# Side-chain replacements in a minibinder for a cellobiose-specific IIA component

The target is the cellobiose-specific IIA component of the PTS system from Bacilli.

Target sequence: MNSEQAIFEIIANAGDARDLTYQALDQVAEGNIEKAFELVEQAEKTMDQAHNAQTKLIQQEIQGEKVDGSLLMVHAQDHLMTAISEHQMVKRMLPIFKKLMKAEAK

Starting minibinder: DRRRRLAERRGRAKREATEALKRLNKDPSAERLIELLRAMLRLVEYLFEEMRDRQANGDFAEAARIAREAYELVHAFADEIEKILDSR

Predicted starting complex, target first:
């Protein structure tokens, strides 16, 4: 996988993870907490794919291979950081939602 | 300009998220938490748009700063949410 393909893979997987994270919040709002947990887990797996691509680029640079440290790489990393932040927020809140919804159903 | 418009929109979104946090503190319910998280995601979306605008104009240092700001804001709000709800 060349560096340009890896960079686009990071951007695409970060975007996919963001979409799944927003879907999880929508499912919580509809009362579907188990589906929300599934979507957050799926988002995490998608972000792992983006992390793996980033790791490969870092390993290529350490090994002396040409890695494009371009503006596109900075762009990809910023997309990934944003997706990670959104995912962590929703993931941290899911157990709290479960407690609140259980208490309110009572 | 576009940069100022984006910053003003983000500022409003941040204030709306802060107000939603205050409402959660006063009435800790699933509905209020959903409202807060939606406001937070909108705030992050607007920061992301500012970051992309700075990247498109070659201002990569500022784009990186904006991305870090989004990270810090999300975690600060999450910490406050947990503090509010764990105190109950």
């Amino acid at each position: 996988m060349n560096s340009e393909q890896a960079i686009f893979e990071i951007i695409a997987n970060a975007g996919d993870a963001r979409d799944l994270t927003y879907q999880a919040l929508d499912q919580v709002a509809e009362g579907n907490i188990e589906k929300a947990f599934e979507l957050v887990e799926q988002a995490e797996k998608t972000m792992d794919q983006a992390h793996n691509a980033q790791t490969k680029l870092i390993q290529q640079e350490i090994q002396g291979e040409k890695v494009d440290g371009s503006l596109l790489m900075v762009h990809a990393q910023d997309h990934l950081m944003t997706a990670i932040s959104e995912h962590q927020m929703v993931k941290r809140m899911l157990p709290i939602f479960k407690k609140l919804m259980k208490a309110e159903a009572k | 300009d576009r940069r100022r418009r984006l910053a003003e929109r983000r500022g409003r979104a941040k204030r709306e998220a802060t107000e939603a946090l205050k409402r959660l503190n006063k009435d800790p319910s699933a509905e209020r938490l959903i409202e807060l998280l939606r406001a937070m995601l909108r705030l992050v979306e607007y920061l992301f748009e500012e970051m992309r605008d700075r990247q498109a104009n070659g201002d990569f240092a500022e784009a990186a700063r904006i991305a870090r700001e989004a990270y810090e804001l999300v975690h600060a709000f999450a910490d406050e949410i947990e503090k509010i709800l764990d105190s109950r």

All structures and binding changes here come from computational prediction, and none has been measured.

## 1. Ala67Ile

The starting design is the first template, the best design so far. What does Ala67Ile, in the binder's third helix, do to it?

Result: Predicted affinity falls. Ala67 only grazes the target's Asp78 and Met81, and with isoleucine the complex cannot be modelled reliably. There may be too little room for a branched side chain.

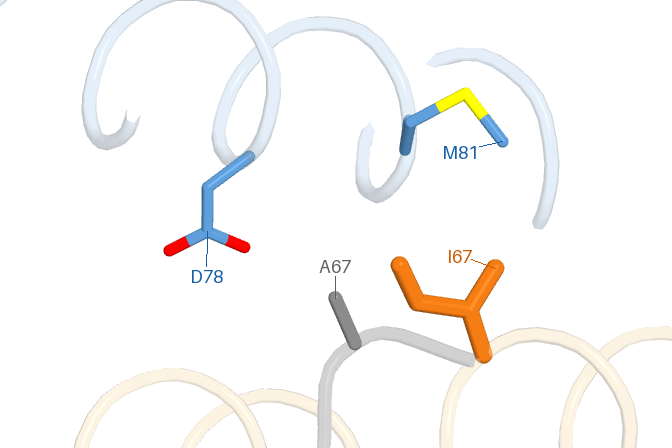
Ala67Ile beside target Asp78 and Met81, with the old side chain gray, the new one orange and target residues blue. These views use one predicted model apiece and draw its polar contacts as dashes; the text follows the consensus of the predictions, so the two can differ.

## 2. Ala64Glu

What happens when Ala64Glu adds a negative charge to the same helix?

Result: Predicted affinity is about the same. Neither alanine nor glutamate makes lasting contact with the target, which probably explains the indifference. The template keeps Ala64.

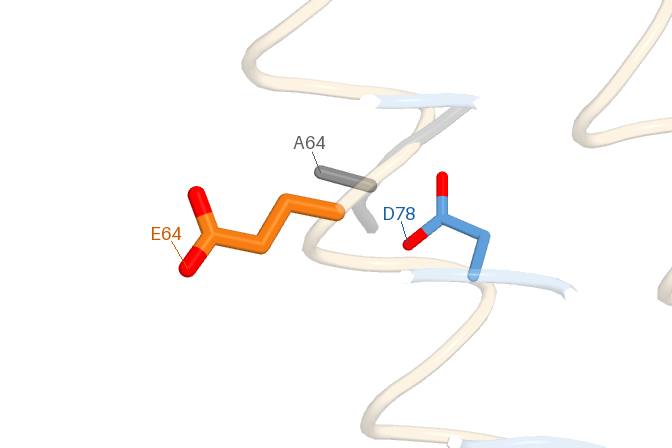
Ala64Glu, shown with target Asp78.

## 3. Ile81Tyr

How does Ile81Tyr, farther along the third helix, fare?

Result: It is predicted to weaken binding. Ile81 rests against the target's Met93, a pairing of two nonpolar side chains, while the tyrosine candidate has no dependable placement. The ring may be the wrong shape for this spot.

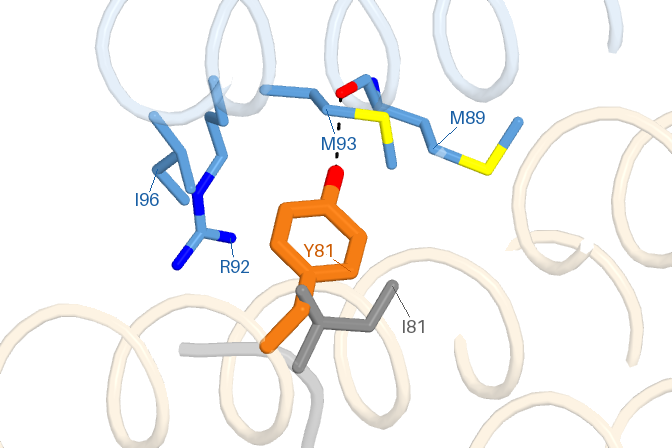
Ile81Tyr among target Met89, Arg92, Met93 and Ile96.

## 4. Glu45Ala

What follows from Glu45Ala, in the binder's second helix?

Result: The replacement is expected to hurt binding. Glu45 brushes the target's Arg18 and Tyr22, whereas alanine keeps no steady contact. Elsewhere, binder His75 loses its hydrogen bond to target Arg92. Even a glancing glutamate may help through its attraction to a nearby arginine.

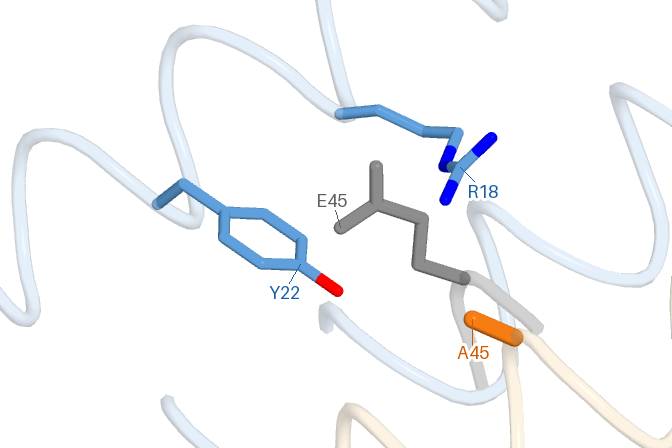
Glu45Ala near target Arg18 and Tyr22.

## 5. Ile81Leu

What does Ile81Leu, an exchange of isomers, do?

Result: Predicted affinity decreases. Isoleucine's contact with target Met93 gives way to an uncertain binding arrangement. Leucine is just as large and nonpolar but branches farther from the backbone, so shape appears to matter.

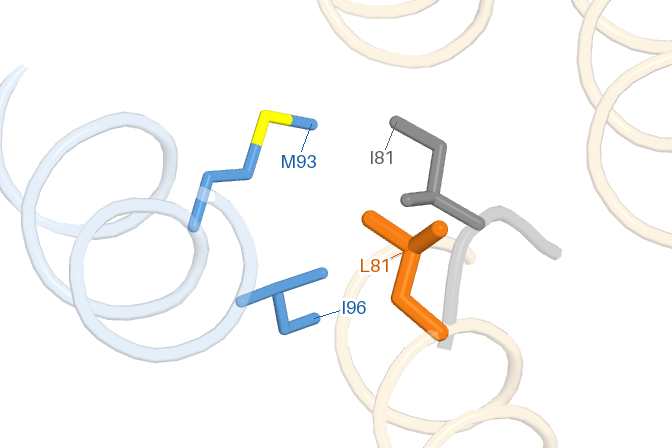
Ile81Leu beside target Met93 and Ile96.

## 6. Leu37Tyr

How does the second helix take Leu37Tyr?

Result: Binding is predicted to weaken. Leu37 nestles among the target's Leu25, Met89, Met93 and Phe97, and with tyrosine no trustworthy complex emerges. A long, rigid side chain plausibly crowds this enclosed patch.

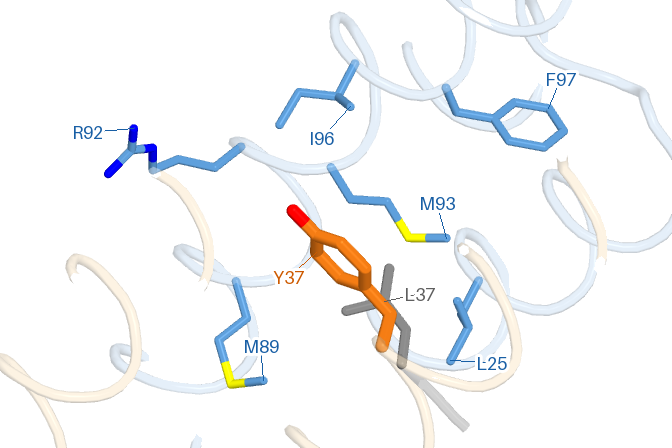
Leu37Tyr with target Leu25, Met89, Met93 and Phe97.

## 7. Glu82Gln

What comes of Glu82Gln, which turns an acid in the third helix into an amide?

Result: Predicted affinity falls. Glu82 forms a salt bridge with the target's Arg92, but glutamine merely skims target Ile96. The two side chains are similar in size, so the missing charge is the likely cause.

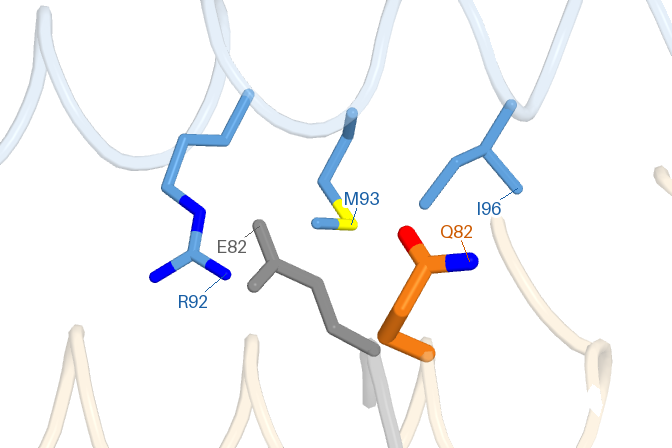
Glu82Gln near target Arg92, Met93 and Ile96.

## 8. Ala63Tyr

What about Ala63Tyr, early in the third helix?

Result: This candidate is expected to hurt binding. Ala63 has no consistent contact with the target, yet tyrosine leaves the docking in doubt. No lost contact explains this, though the ring might collide with the target or disturb the binder's fold.

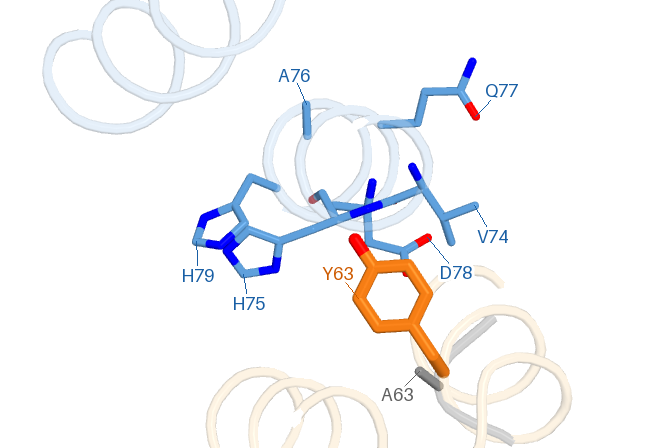
Ala63Tyr, laid onto the earlier design's pose, with target residues Val74 through His79.

## 9. Ile81Lys

How does a positive charge, introduced by Ile81Lys, affect the template?

Result: Predicted affinity decreases. Where isoleucine meets target Met93, lysine yields no reliable arrangement. A long, charged side chain presumably suits this nonpolar surface poorly, and like tyrosine and leucine it lacks isoleucine's branch next to the backbone.

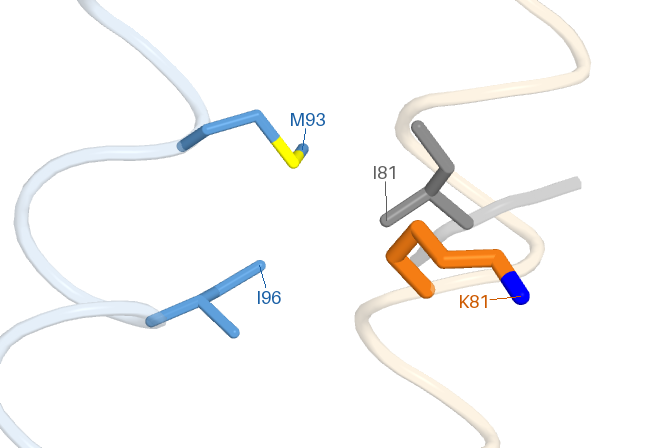
Ile81Lys beside target Met93 and Ile96.

## 10. Glu82Gly

What happens when Glu82Gly removes a side chain altogether?

Result: It is predicted to weaken binding. Glycine cannot make the salt bridge to target Arg92, and the candidate's position becomes uncertain. As with glutamine, the charge is gone, and glycine may also loosen the helix.

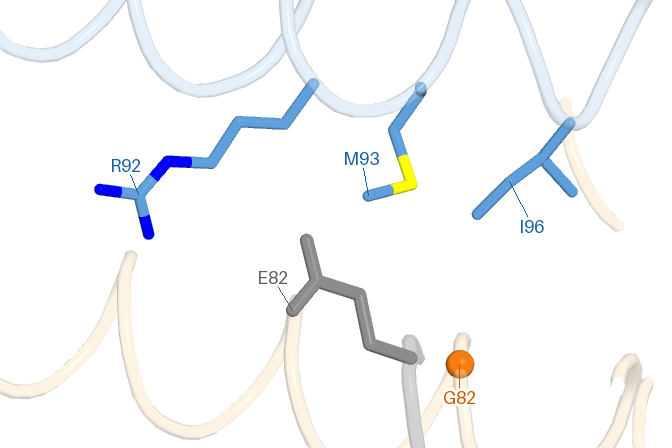
Glu82Gly near target Arg92, Met93 and Ile96.

## 11. Leu37Thr

What does the smaller, more polar side chain of Leu37Thr do?

Result: Predicted affinity rises. Threonine keeps leucine's contact with target Leu25 but gives up Met89, Met93 and Phe97. Elsewhere, binder Leu41 gains target Val90, binder Phe48 gains target Ser85, and binder Ile81 gains target Ile96. Less bulk here may let the helices settle more snugly, which also fits the tyrosine result. This candidate becomes the template.

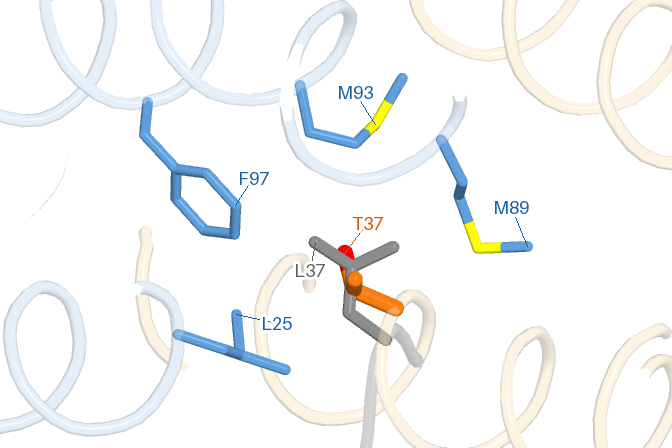
Leu37Thr with target Leu25, Met89, Met93 and Phe97.

## 12. Gln55Leu + Leu85His

How does Gln55Leu + Leu85His, changing the second and third helices together, turn out?

Result: Predicted affinity falls sharply. In the template, Gln55 lightly touches the target's Val74 and Asp78, and Leu85 grazes target Ile96. The candidate cannot be placed with confidence. Such faint contacts hardly explain so large a drop, and neither replacement can be blamed individually.

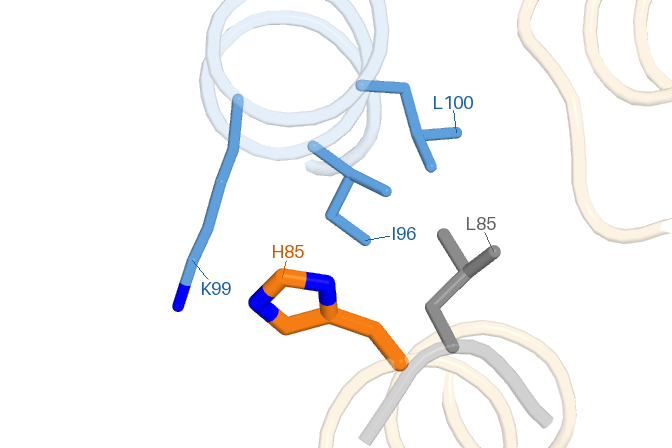
Leu85His near target Ile96, Lys99 and Leu100.

## 13. Val44Leu + Phe48His

What is the effect of Val44Leu + Phe48His, one turn apart on the second helix?

Result: The pair is predicted to strengthen binding. Val44 only just reaches the target's Ser85 and Met89, while the longer leucine presses against both. Phe48 lies against target Met81, Thr82 and Ser85; histidine keeps Thr82 and forms a hydrogen bond with Ser85. Binder Thr37 also picks up target Phe97. Fuller packing, the polar pairing or both could be responsible. Both replacements enter the template.

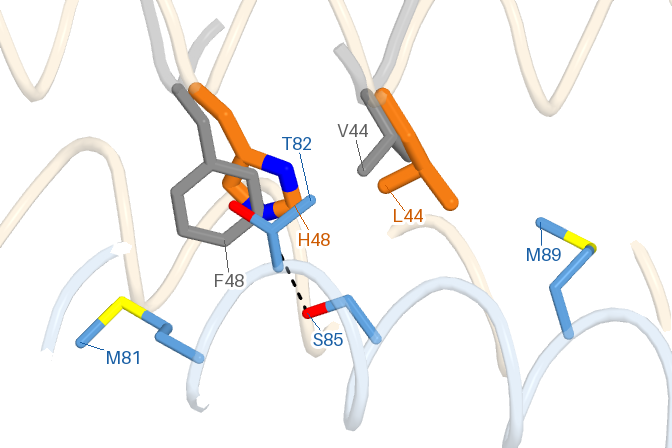
Val44Leu + Phe48His facing target Met81, Thr82, Ser85 and Met89.

## 14. Met40Asn

What does Met40Asn, a short amide on the same helix, bring?

Result: Predicted affinity increases. Asparagine contacts target Met89, as methionine does, but the surroundings shift. Binder Leu44 trades target Met89 for Glu86, binder His48 gains target Met81, and binder Leu73 reaches target Met89. Binder Leu33 and Thr37 lose target Ile96 and Phe97, respectively. A shorter side chain may allow a better fit, though these mixed changes do not settle the cause. The template now carries Asn40.

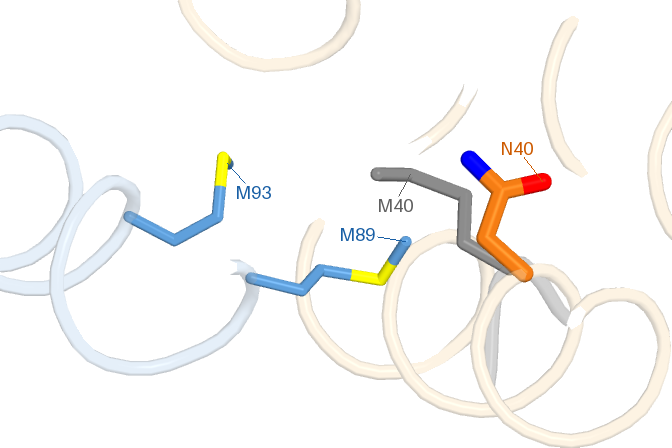
Met40Asn beside target Met89 and Met93.

## 15. His48Trp

Does the larger ring of His48Trp make a difference?

Result: Predicted affinity holds roughly steady. In this template, His48 leans on target Met81. Tryptophan does too, and adds both packing and a hydrogen bond with target Ser85. The extra contacts bring no clear predicted benefit, so His48 stays.

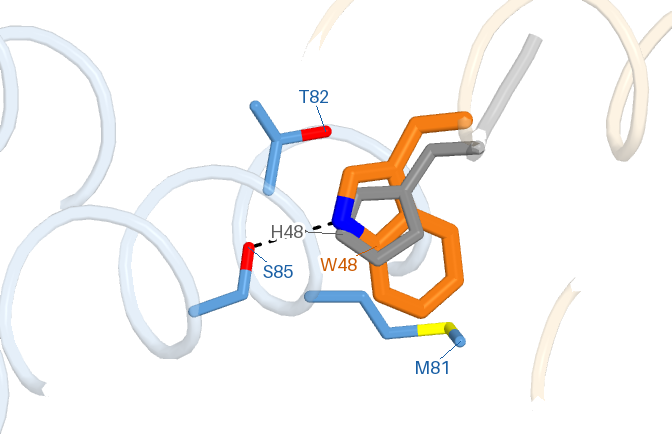
His48Trp facing target Met81, Thr82 and Ser85.

## 16. Ile81Val

What happens when Ile81Val shortens the side chain by one carbon?

Result: Predicted affinity is essentially unchanged, and the template keeps Ile81. Both residues sit against target Met93. Valine shares isoleucine's branch next to the backbone, which may be why it is tolerated, although tyrosine, leucine and lysine were tried on an earlier template.

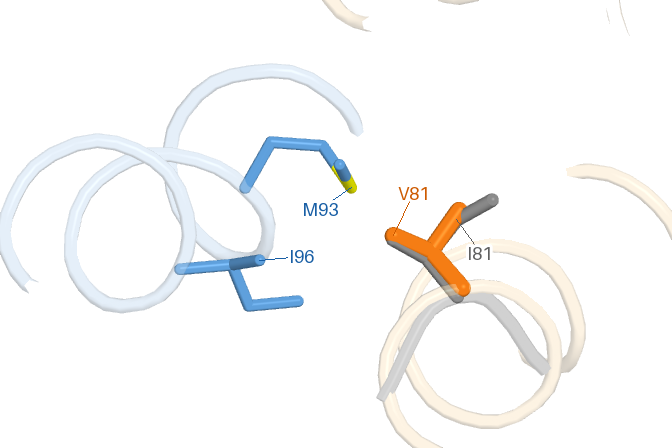
Ile81Val beside target Met93 and Ile96.

## The best design

The best design carries Leu37Thr + Met40Asn + Val44Leu + Phe48His, all in the second helix. Its predicted affinity is far higher than at the start, and its interface is modelled with confidence.

Final sequence: DRRRRLAERRGRAKREATEALKRLNKDPSAERLIELTRANLRLLEYLHEEMRDRQANGDFAEAARIAREAYELVHAFADEIEKILDSR

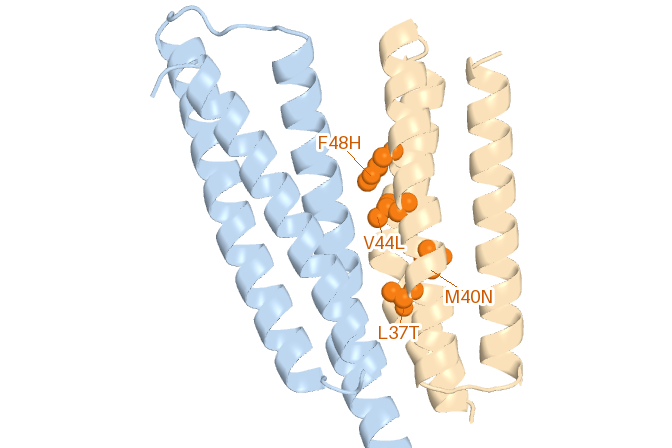
The whole final complex, with the target pale blue, the binder pale orange and side chains that differ from the start as orange spheres.

## What does this target want from a binder?

The predictions favor nonpolar cover for the target's helical face. Binder Leu33, Ile34, Leu41, Leu73, Val74, Phe77 and Ile81 supply much of it, over target Tyr22, Val28, Met89, Met93 and Phe97. Of these binder positions only 81 was varied, and it favors isoleucine or valine.

Along the second helix, the predictions favor compact side chains at 37 and 40, namely threonine and asparagine. Leucine at 44 with histidine at 48 is favored as a pair, near target Met81, Ser85 and Glu86, and tryptophan does about as well at 48.

Polar contacts complete the modelled interface: binder Arg38 and Arg52 form salt bridges with target Asp26 and Asp78, and the backbone of binder Ala30 bonds to target Glu104. Glutamate was favored at binder positions 45 and 82 in the starting design, although Glu82 ends up against target Ile96 without its salt bridge to Arg92.

The predictions argue against tyrosine at binder positions 37 and 63, isoleucine at 67, and tyrosine, leucine or lysine at 81. They also disfavor removing the charge at 45 or 82 and, most strongly, the combination Gln55Leu + Leu85His.